The target is the molybdopterin synthase sulfur carrier subunit from Aeromicrobium.

Target sequence: MTRIRLFAAARHSVGRAEFGLEELDLNDPTTVGAIIEALSGYAPGARRVLEGCSVLVDGERRSSGGRVEGAQTVDLLPPFAGG

Starting antibody Fv, numbered sequentially along each chain: VH: QVQLVQSGAEVKKPGSSVKVSCKASGGSIRNYLNSWVRQAPGQGLEWMGGILLLLDETNYAQKFQGRVTITADESTSTAYMELSSLRSEDTAVYYCARRAVIEEDGGLSVWGQGTTVTVSS VL: QSVLTQPPSVSEAPRQRVTISCSGSSSNFEGSEVNWYQQLPGKAPKLLIYYDDQRASGVSDRFSGSKSGTSASLAISGLQSEDEADYYCAAVDVYNEAVVFGGGTQLTVL

Predicted starting complex, target first:
Amino acid sequence: MTRIRLFAAARHSVGRAEFGLEELDLNDPTTVGAIIEALSGYAPGARRVLEGCSVLVDGERRSSGGRVEGAQTVDLLPPFAGG
Amino acid sequence: QVQLVQSGAEVKKPGSSVKVSCKASGGSIRNYLNSWVRQAPGQGLEWMGGILLLLDETNYAQKFQGRVTITADESTSTAYMELSSLRSEDTAVYYCARRAVIEEDGGLSVWGQGTTVTVSS
Amino acid sequence: QSVLTQPPSVSEAPRQRVTISCSGSSSNFEGSEVNWYQQLPGKAPKLLIYYDDQRASGVSDRFSGSKSGTSASLAISGLQSEDEADYYCAAVDVYNEAVVFGGGTQLTVL
């Protein structure tokens, strides 16, 4: 089960630290960009913070077109990963 | 447990530069925010900047922009901070500290022993 | 650059409870999680609290953190003489992508 983890300002802007990928009701296969878009709708104001995040798929940075097939974790890190 | 070991104390003249090293024993530095924090005698903590190789990010506090350069050598697990155009007010203890960026714990959880830099004419 | 304001000193008797405040002077503080550090005399700082209210590994449950709006607090219960130290809050200045420390609070246990 793929875990989506939100850190620092990303966590605060969405109001949750973690999602399961299946909670987002996304098409399979899905991408980093699709995850960001889905999470941007979970709380007012989240989009601006989430659009600034770097995304790691199993520890490797991927762009918005990057696929998440078979990943264990997807990590959203705002600039400077918090402090 | 990883330890951060810093280079030894330095005495410098005004106008010169200093480069302090910080070696992570027994571990990689790539997935950590490697920060530099200084403390002048009797004063508080002051963040200078940090480097995160995982995301190819280097950030500097505005006060030090243009005078500080932070680098890292992944092959030796060593981070460096160089401060140029030294002044007497740069006399301080310089700490390296790090935070894991994809771990459950946050904040600067491991600190080096500190490096005393004295700037005197 | 953002400023985090802490009282310069606090004091309280042994076995009592003390709180140390930390307030942001800019709106960026509202979106940032606060960390707390202890610095014993002559020592490097040590992380106590991260993400506003989570204790670092090995930190006594006598230490707790909280945050509301632009204000955060570190509470220390059951004060002991070894708690005499300087305490710093820290947060991220989102605008400048920098870590900011408060000015520090010297705790005395009378």

None of these antibodies has been made or assayed, and every structure and binding effect is a computed prediction.

## Design 1

Binding is assessed for a variant with light-chain Gly31→Ile, Glu33→Lys, Asp52→Asn and Val99→Leu; it is predicted to bind less strongly than the parent sequence. The model cannot place it reliably, so its contacts are unknown. In the parent, light-chain Glu33 hydrogen-bonds to target His12, and light-chain Val99 rests against Phe80 and Gly83 in the target's C-terminal tail. Charge reversal or extra bulk could disturb these contacts, but no mutation can be singled out. The parent stays.

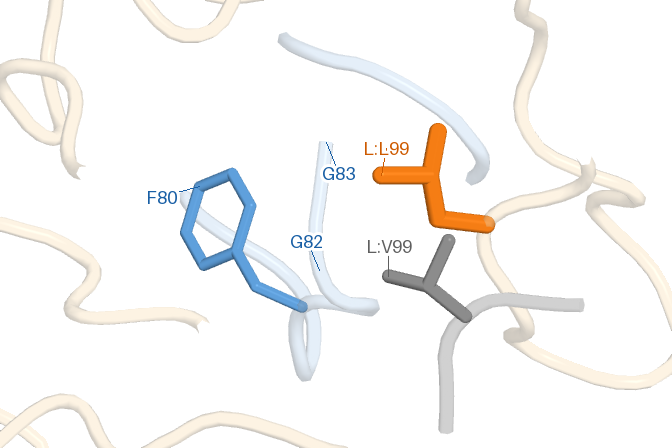
Light-chain Val99→Leu beside target Phe80, Gly82 and Gly83, with the old side chain gray, the new one orange and target residues blue. Throughout, dashed lines are the polar contacts of just the one model drawn; the text goes by what most predictions agree on, which may be fewer bonds.

## Design 2

Introduced together, heavy-chain Leu54→Met, Glu57→Arg and Ile102→Tyr and light-chain Gly31→Arg leave predicted affinity about the same. Heavy-chain Tyr102 settles against target Phe7 and Arg57 hydrogen-bonds to target Ser54, while Met54 gives up leucine's contact with target Leu56. Both new arginines approach like charges, heavy-chain Arg57 near target Arg61 and light-chain Arg31 near target Arg48. Repulsion may cancel the gains, and the parent is retained.

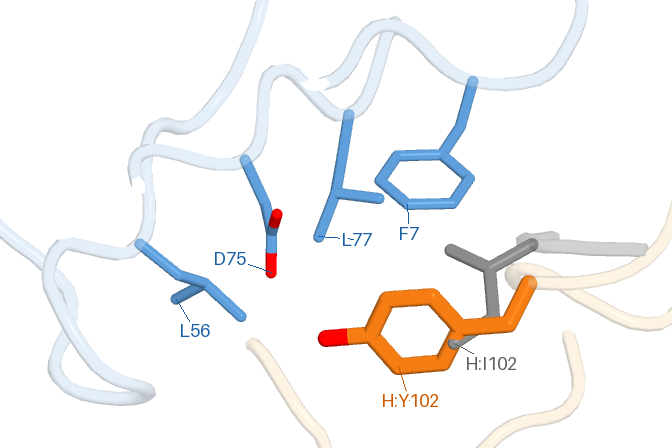
Heavy-chain Ile102→Tyr near target Phe7, Leu56, Asp75 and Leu77, with the old binder laid onto the new pose.

## Design 3

The mutations are heavy-chain Glu57→Gln and light-chain Val94→Ile, and the predicted verdict is stabilizing for binding. In CDR-H2, Glu57 only grazes target Ser54 and Phe80, whereas Gln57 hydrogen-bonds to the backbone of target Pro79. An amide can donate a hydrogen bond, which a carboxylate cannot, so this is a plausible source of the gain. Light-chain position 94 has no lasting contact before or after. Elsewhere, heavy-chain Ile102 reaches target Leu77, and heavy-chain Glu104 forms a backbone hydrogen bond with target Arg11. Both mutations enter the parent sequence.

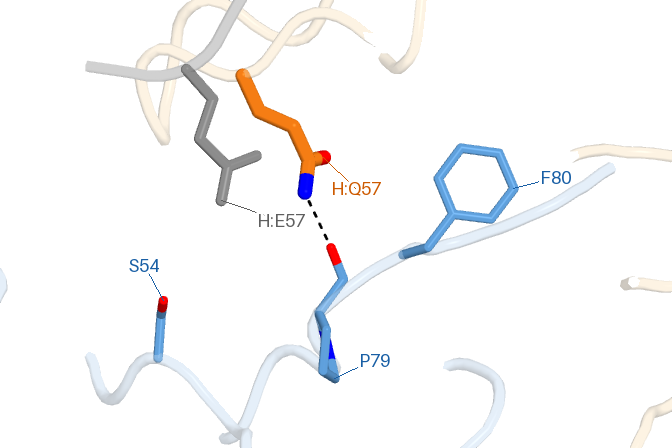
Heavy-chain Glu57→Gln with target Ser54, Pro79 and Phe80.

## Design 4

In a word, heavy-chain Glu103→Ser with Glu104→Asp is predicted to be better. The contacts do not explain why. In CDR-H3, position 103 still only brushes target Phe7, and position 104 keeps its backbone hydrogen bond with target Arg11. Shorter side chains might cost less to order on binding, but that is conjecture. Both are carried forward.

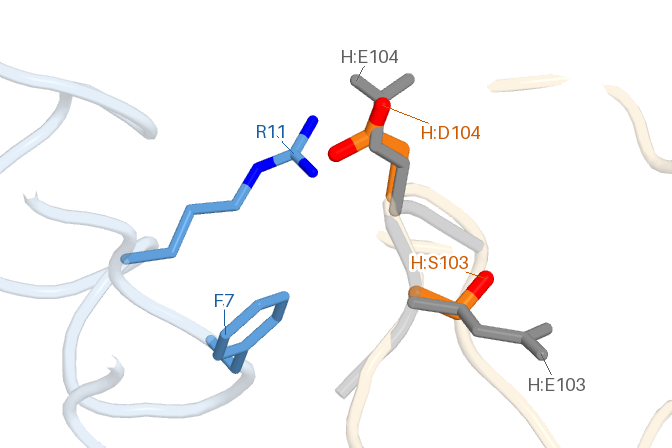
Heavy-chain Glu103→Ser and Glu104→Asp with target Phe7 and Arg11.

## Design 5

The variant with heavy-chain Leu55→Gln and Gly107→Tyr is predicted to bind far less strongly than the parent. Leu55 lies against target Ser54, Arg61 and Leu77; glutamine instead hydrogen-bonds to Ser54 and the backbone of Leu77 and Pro78. Tyr107, like the glycine, hardly reaches target Gly83. Heavy-chain Asp104 trades its hydrogen bond with target Arg11 for a salt bridge to Arg5, and heavy-chain Arg99 and Leu108 lose packing against the tail. The new polar contacts apparently do not repay the lost packing. Neither mutation is kept.

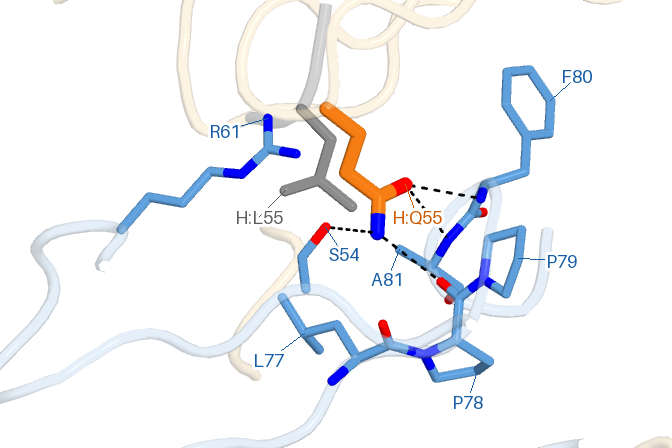
Heavy-chain Leu55→Gln among target Ser54, Arg61, Leu77, Pro78 and Pro79.

## Design 6

With light-chain Tyr51→Leu and Asp52→Ser, modelled affinity is severely compromised. In the parent, these CDR-L2 residues hold the target's first helix and the residue before it: Tyr51 covers target Ala8 and Arg11 and hydrogen-bonds to the Ala8 backbone, while Asp52 hydrogen-bonds to target His12. Leucine, lacking a hydroxyl, keeps only the nonpolar contact with Ala8, and serine seems too short to reach His12. The parent is unchanged.

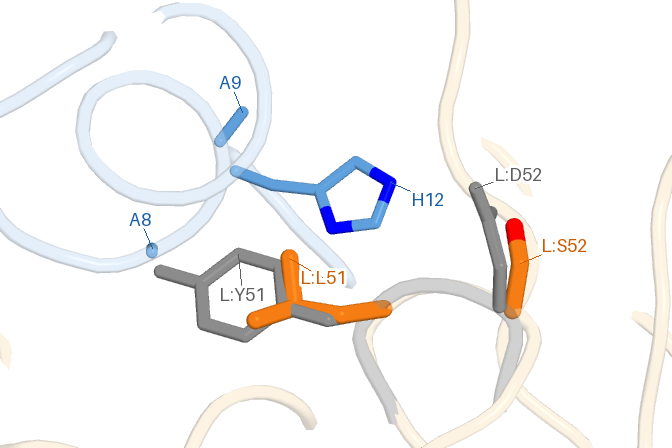
Light-chain Tyr51→Leu and Asp52→Ser near target Ala8, Ala9 and His12, with the old binder laid onto the new pose.

## Design 7

This design combines heavy-chain Leu33→Pro and Leu54→Ile with light-chain Ser32→Lys and Ala98→Arg, and the computed verdict is strongly destabilizing for binding. No dependable complex emerges. In the parent, heavy-chain Leu33 contacts target Phe80 and Gly82, heavy-chain Leu54 contacts target Leu56, and both light-chain positions are peripheral. Proline could distort CDR-H1, and added positive charge may suit this arginine-rich surface poorly, but neither idea is tested alone. All are discarded.

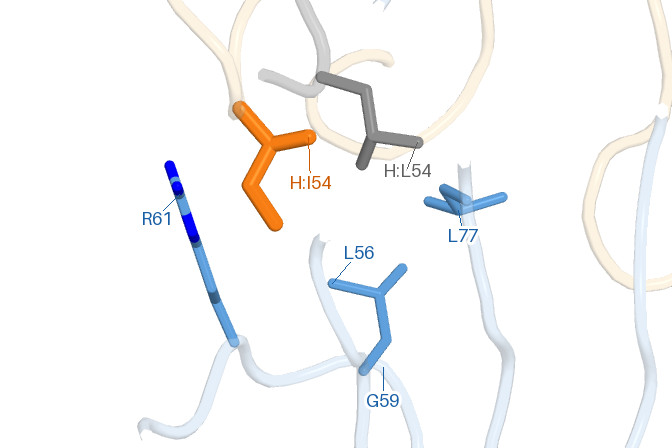
Heavy-chain Leu54→Ile with target Leu56, Gly59, Arg61 and Leu77.

## Design 8

Summed up in a word, the prediction for light-chain Val92→Ala is better. In CDR-L3, valine touches target Phe80 and Gly82, while alanine touches only Phe80. Heavy-chain Leu55 also regains a backbone hydrogen bond with target Arg61 that it has in the starting design. As this is a single mutation, the gain belongs to it, perhaps because the smaller side chain lets the target's tail sit more comfortably. Ala92 joins the parent sequence.

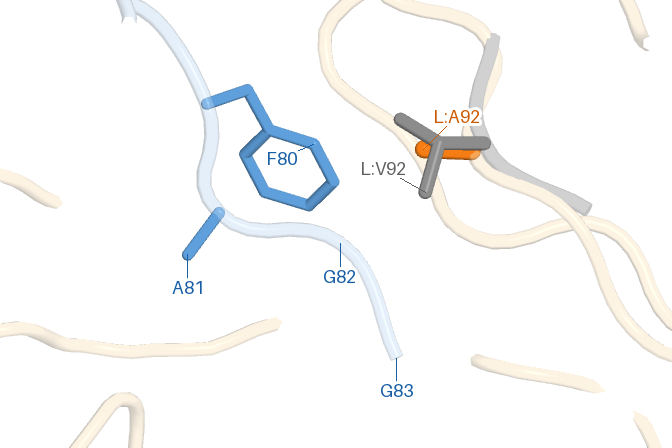
Light-chain Val92→Ala beside target Phe80, Ala81, Gly82 and Gly83.

## Design 9

Assessed against the target, the light-chain Tyr95→Gln and Ala98→Tyr variant is expected to bind much less strongly than the parent. Tyr95 lies against target Arg48, a partner that suits an aromatic ring, and glutamine loses that contact. Tyr98 does not keep even alanine's slight touch on target Phe80. Heavy-chain Trp47 and Asn59 also let go of Phe80, suggesting that its pocket is disturbed. The parent stands.

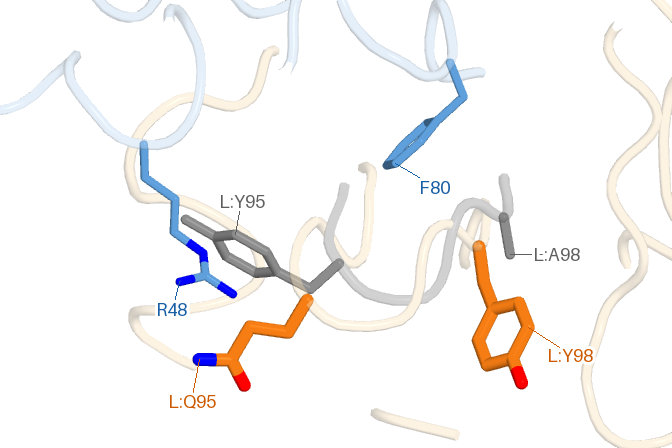
Light-chain Tyr95→Gln and Ala98→Tyr with target Arg48 and Phe80.

## Design 10

Introducing heavy-chain Ile102→Leu and Gly107→Asn with light-chain Phe29→Ile and Tyr51→Arg sharply lowers predicted affinity. Heavy-chain Leu102 extends its contacts from target Phe7 to Leu56, Asp75 and Leu77, while heavy-chain Asn107 and light-chain Ile29 lose already faint ones. Light-chain Arg51 gives up the hydrogen bond to target Ala8 and puts a positive charge beside target Arg11. Heavy-chain Arg99 also releases target Ala81. These losses seem to outweigh new salt bridges from heavy-chain Asp104 and light-chain Glu33 to target Arg11. Nothing is carried forward.

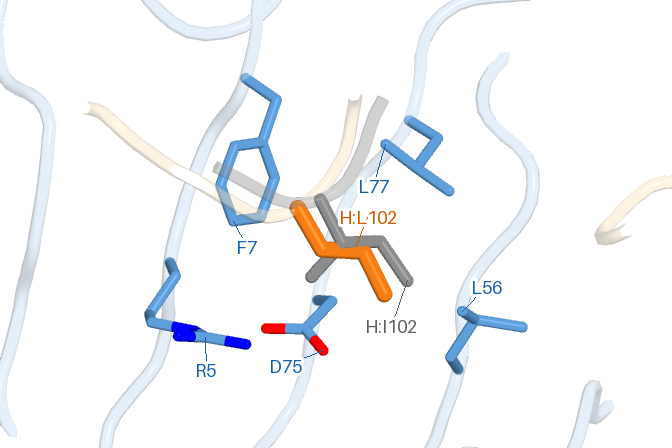
Heavy-chain Ile102→Leu with target Arg5, Phe7, Leu56, Asp75 and Leu77.

## Design 11

The mutations are heavy-chain Leu55→Tyr and light-chain Asn35→Leu, Tyr51→Pro and Val99→Leu; the predicted verdict is heavily destabilizing for binding. The model finds no trustworthy arrangement. Each replaced residue works at the parent's interface: heavy-chain Leu55 meets target Ser54, Arg61 and Leu77, light-chain Asn35 and Tyr51 hydrogen-bond to the target backbone at Gly83 and Ala8 respectively, and light-chain Val99 lines the tail. Leucine and proline side chains cannot replace those hydrogen bonds, though the blame cannot be divided. The parent remains.

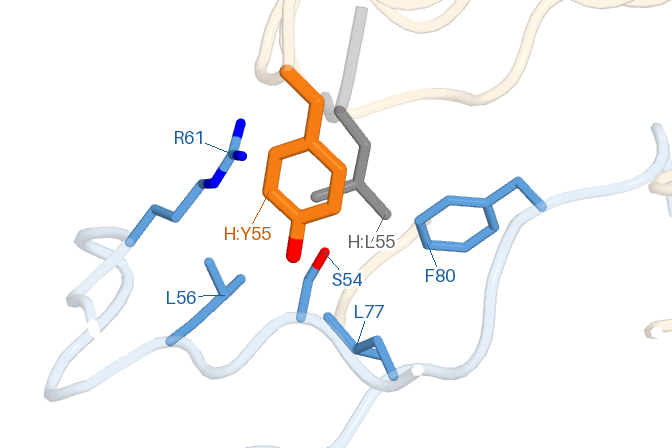
Heavy-chain Leu55→Tyr with target Ser54, Leu56, Arg61, Leu77 and Phe80.

## Design 12

Put briefly, light-chain Gly31→Leu, Ala92→Val, Asn96→Thr and Val99→Glu are together predicted to be far worse. The antibody shifts on the target. Glu99 hydrogen-bonds to the backbone of target Gly83 but loses valine's contact with target Phe80, which light-chain position 92 and heavy-chain Trp47 also lose. Leu31 only skims target Arg48, and position 96 stays out of contact. Charge and bulk in the Phe80 pocket are likely culprits, consistent with the preference for alanine in design 8. The mutations are dropped.

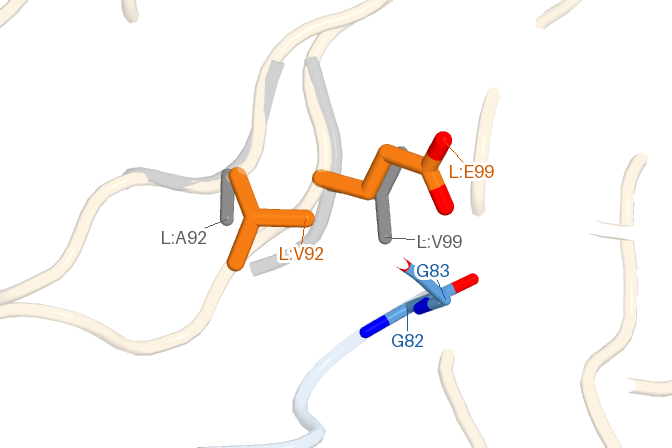
Light-chain Val99→Glu and Ala92→Val near target Gly82 and Gly83, with the old binder laid onto the new pose.

## Design 13

For heavy-chain Leu108→Phe with light-chain Phe29→Leu, binding is computed to be weaker than the parent's. The mutated positions behave much as before, with heavy-chain 108 against target Gly83 and light-chain 29 just brushing target His12. However, light-chain Ala92 loses target Phe80. The larger ring may nudge the tail, although the contacts give only a weak clue. The parent is kept.

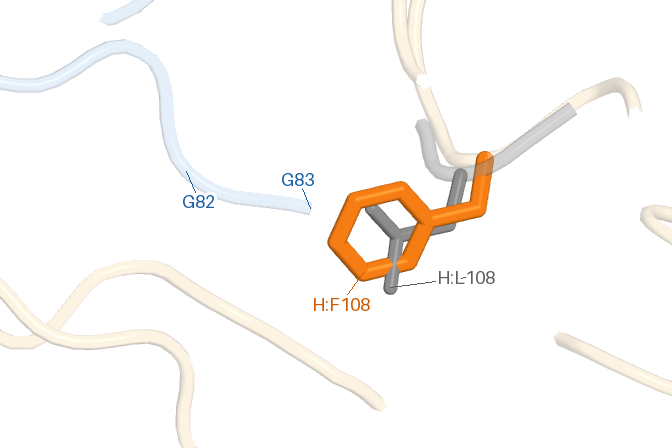
Heavy-chain Leu108→Phe beside target Gly82 and Gly83.

## Design 14

Introduced into the parent, heavy-chain Asn34→Tyr, Arg99→Met and Gly106→Thr and light-chain Gly31→Tyr improve predicted affinity. Heavy-chain Met99 gives up arginine's hydrogen bond to the target Ala81 backbone but lies along both Ala81 and Gly82, small residues that suit a flexible nonpolar chain. Light-chain Tyr31 reaches target Ser13 and Val49, where glycine offers almost nothing. Light-chain Tyr51 moves its hydrogen bond from the backbone of target Ala8 to that of His12. Heavy-chain Tyr34 and Thr106 make no persistent contact. The added packing probably helps, but credit is shared, and all four mutations enter the parent sequence.

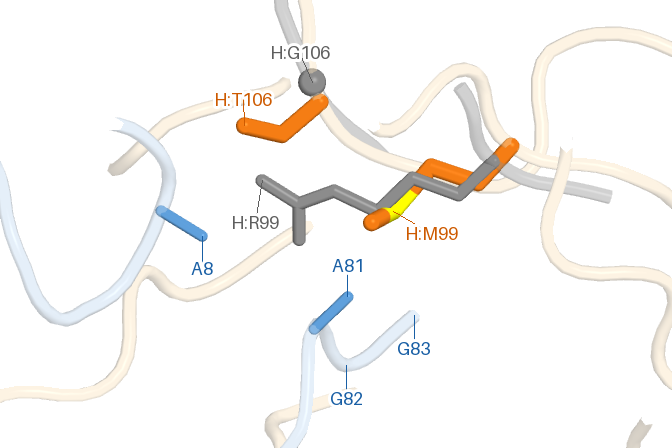
Heavy-chain Arg99→Met and Gly106→Thr with target Ala8, Ala81, Gly82 and Gly83.

## Design 15

Here the mutations are heavy-chain Ile102→Thr and light-chain Asp52→Val, Ile94→Val and Tyr95→Gln, with a modelled verdict of strongly destabilizing for binding. Heavy-chain Thr102, smaller and more polar, loosens the hold on target Phe7 and Leu77. Light-chain Val52 cannot hydrogen-bond to target His12. In the current parent, light-chain Ile94 reaches target Ala9 and Val49, and light-chain Tyr95 adds a hydrogen bond to the Val49 backbone to its Arg48 contact; the replacements lose all of this. Any of these losses could contribute, and the parent stays.

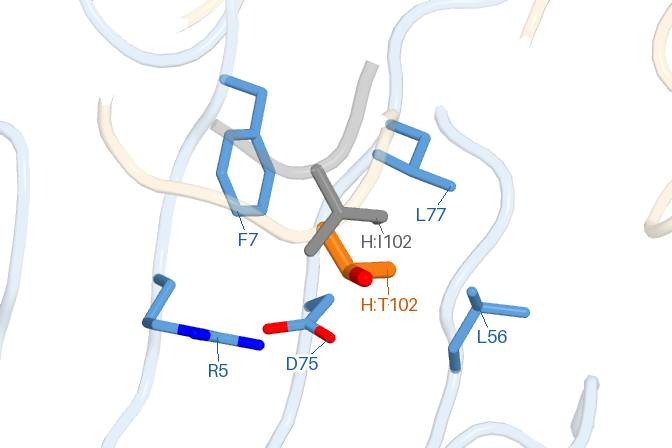
Heavy-chain Ile102→Thr with target Arg5, Phe7, Leu56, Asp75 and Leu77.

## Design 16

The short description of heavy-chain Leu33→Val with light-chain Tyr31→Phe, Asn35→Thr and Tyr95→Thr is much worse, as predicted binding goes. Heavy-chain Val33 still meets target Phe80. On the light chain, Phe31 keeps target Ser13 but loses Val49, Thr35 drops the hydrogen bond to target Gly83, and Thr95 scarcely reaches target Arg48. Light-chain Tyr51 also leaves target His12. Shorter side chains appear to loosen the hold on both helices and the tail. None is adopted.

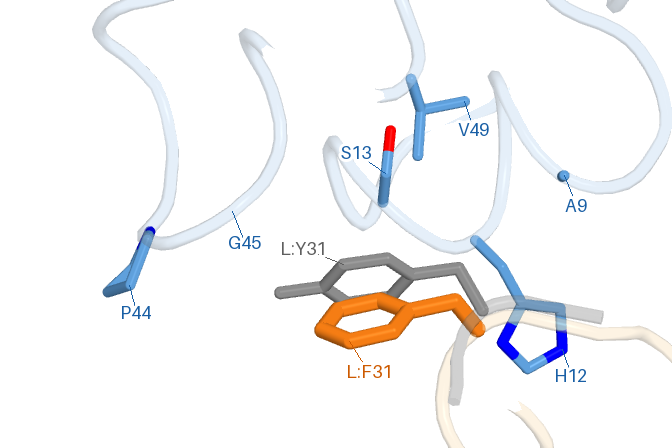
Light-chain Tyr31→Phe near target Ala9, His12, Ser13 and Val49.

## Design 17

The variant with heavy-chain Asn59→Thr and light-chain Tyr51→Leu is predicted to bind far more weakly than the parent. Heavy-chain Thr59 no longer reaches target Phe80. Light-chain Leu51 touches target Ala8, as in design 6, in place of tyrosine's contacts with target Arg11 and His12. Light-chain Tyr31 and Ile94 also lose target Val49 and Ala9 respectively, suggesting a loosened helical patch for which scattered new contacts do not compensate. The parent is retained.

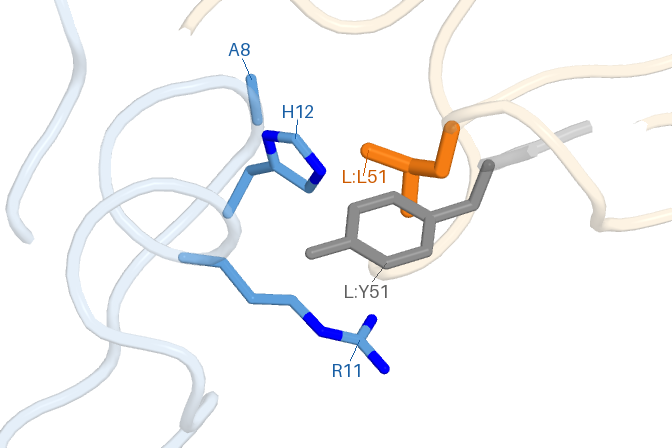
Light-chain Tyr51→Leu with target Ala8, Arg11 and His12.

## The resulting antibody

Design 14 is the best overall, with a confidently modelled interface and far better predicted binding than the start. It carries heavy-chain Asn34→Tyr, Glu57→Gln, Arg99→Met, Glu103→Ser, Glu104→Asp and Gly106→Thr, and light-chain Gly31→Tyr, Val92→Ala and Val94→Ile.

Final sequence: VH: QVQLVQSGAEVKKPGSSVKVSCKASGGSIRNYLYSWVRQAPGQGLEWMGGILLLLDQTNYAQKFQGRVTITADESTSTAYMELSSLRSEDTAVYYCARMAVISDDTGLSVWGQGTTVTVSS VL: QSVLTQPPSVSEAPRQRVTISCSGSSSNFEYSEVNWYQQLPGKAPKLLIYYDDQRASGVSDRFSGSKSGTSASLAISGLQSEDEADYYCAAADIYNEAVVFGGGTQLTVL

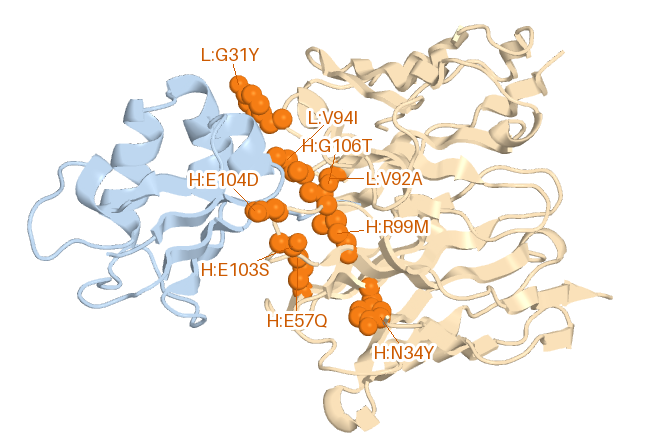
The whole final complex, with the target pale blue, the binder pale orange and side chains that differ from the start as orange spheres.

## What the predictions favor

For the target's tail, Phe80 to Gly83, the predictions favor a snug, mostly nonpolar cradle: heavy-chain Leu33, Trp47, Asn59, Met99, Val101 and Leu108, with light-chain Val99 and a small residue at light-chain 92. Neutral donors meet the exposed backbone, heavy-chain Gln57 at target Pro79 and light-chain Asn35 and Tyr37 at target Gly83.

On the target's strands, Phe7, Leu56 and Leu77 are matched by aliphatic side chains at heavy-chain 54, 55 and 102. Its helices favor tyrosines at light-chain 31, 51 and 95, isoleucine at light-chain 94, and light-chain Asp52 as a partner for target His12.

The predictions disfavor bulk or buried charge around the tail, positive charges beside target arginines, replacing light-chain Tyr51 or Tyr95, and trading packing for extra polar contacts. Only light-chain Val92→Ala is tested alone, so the other preferences are inferred from combinations.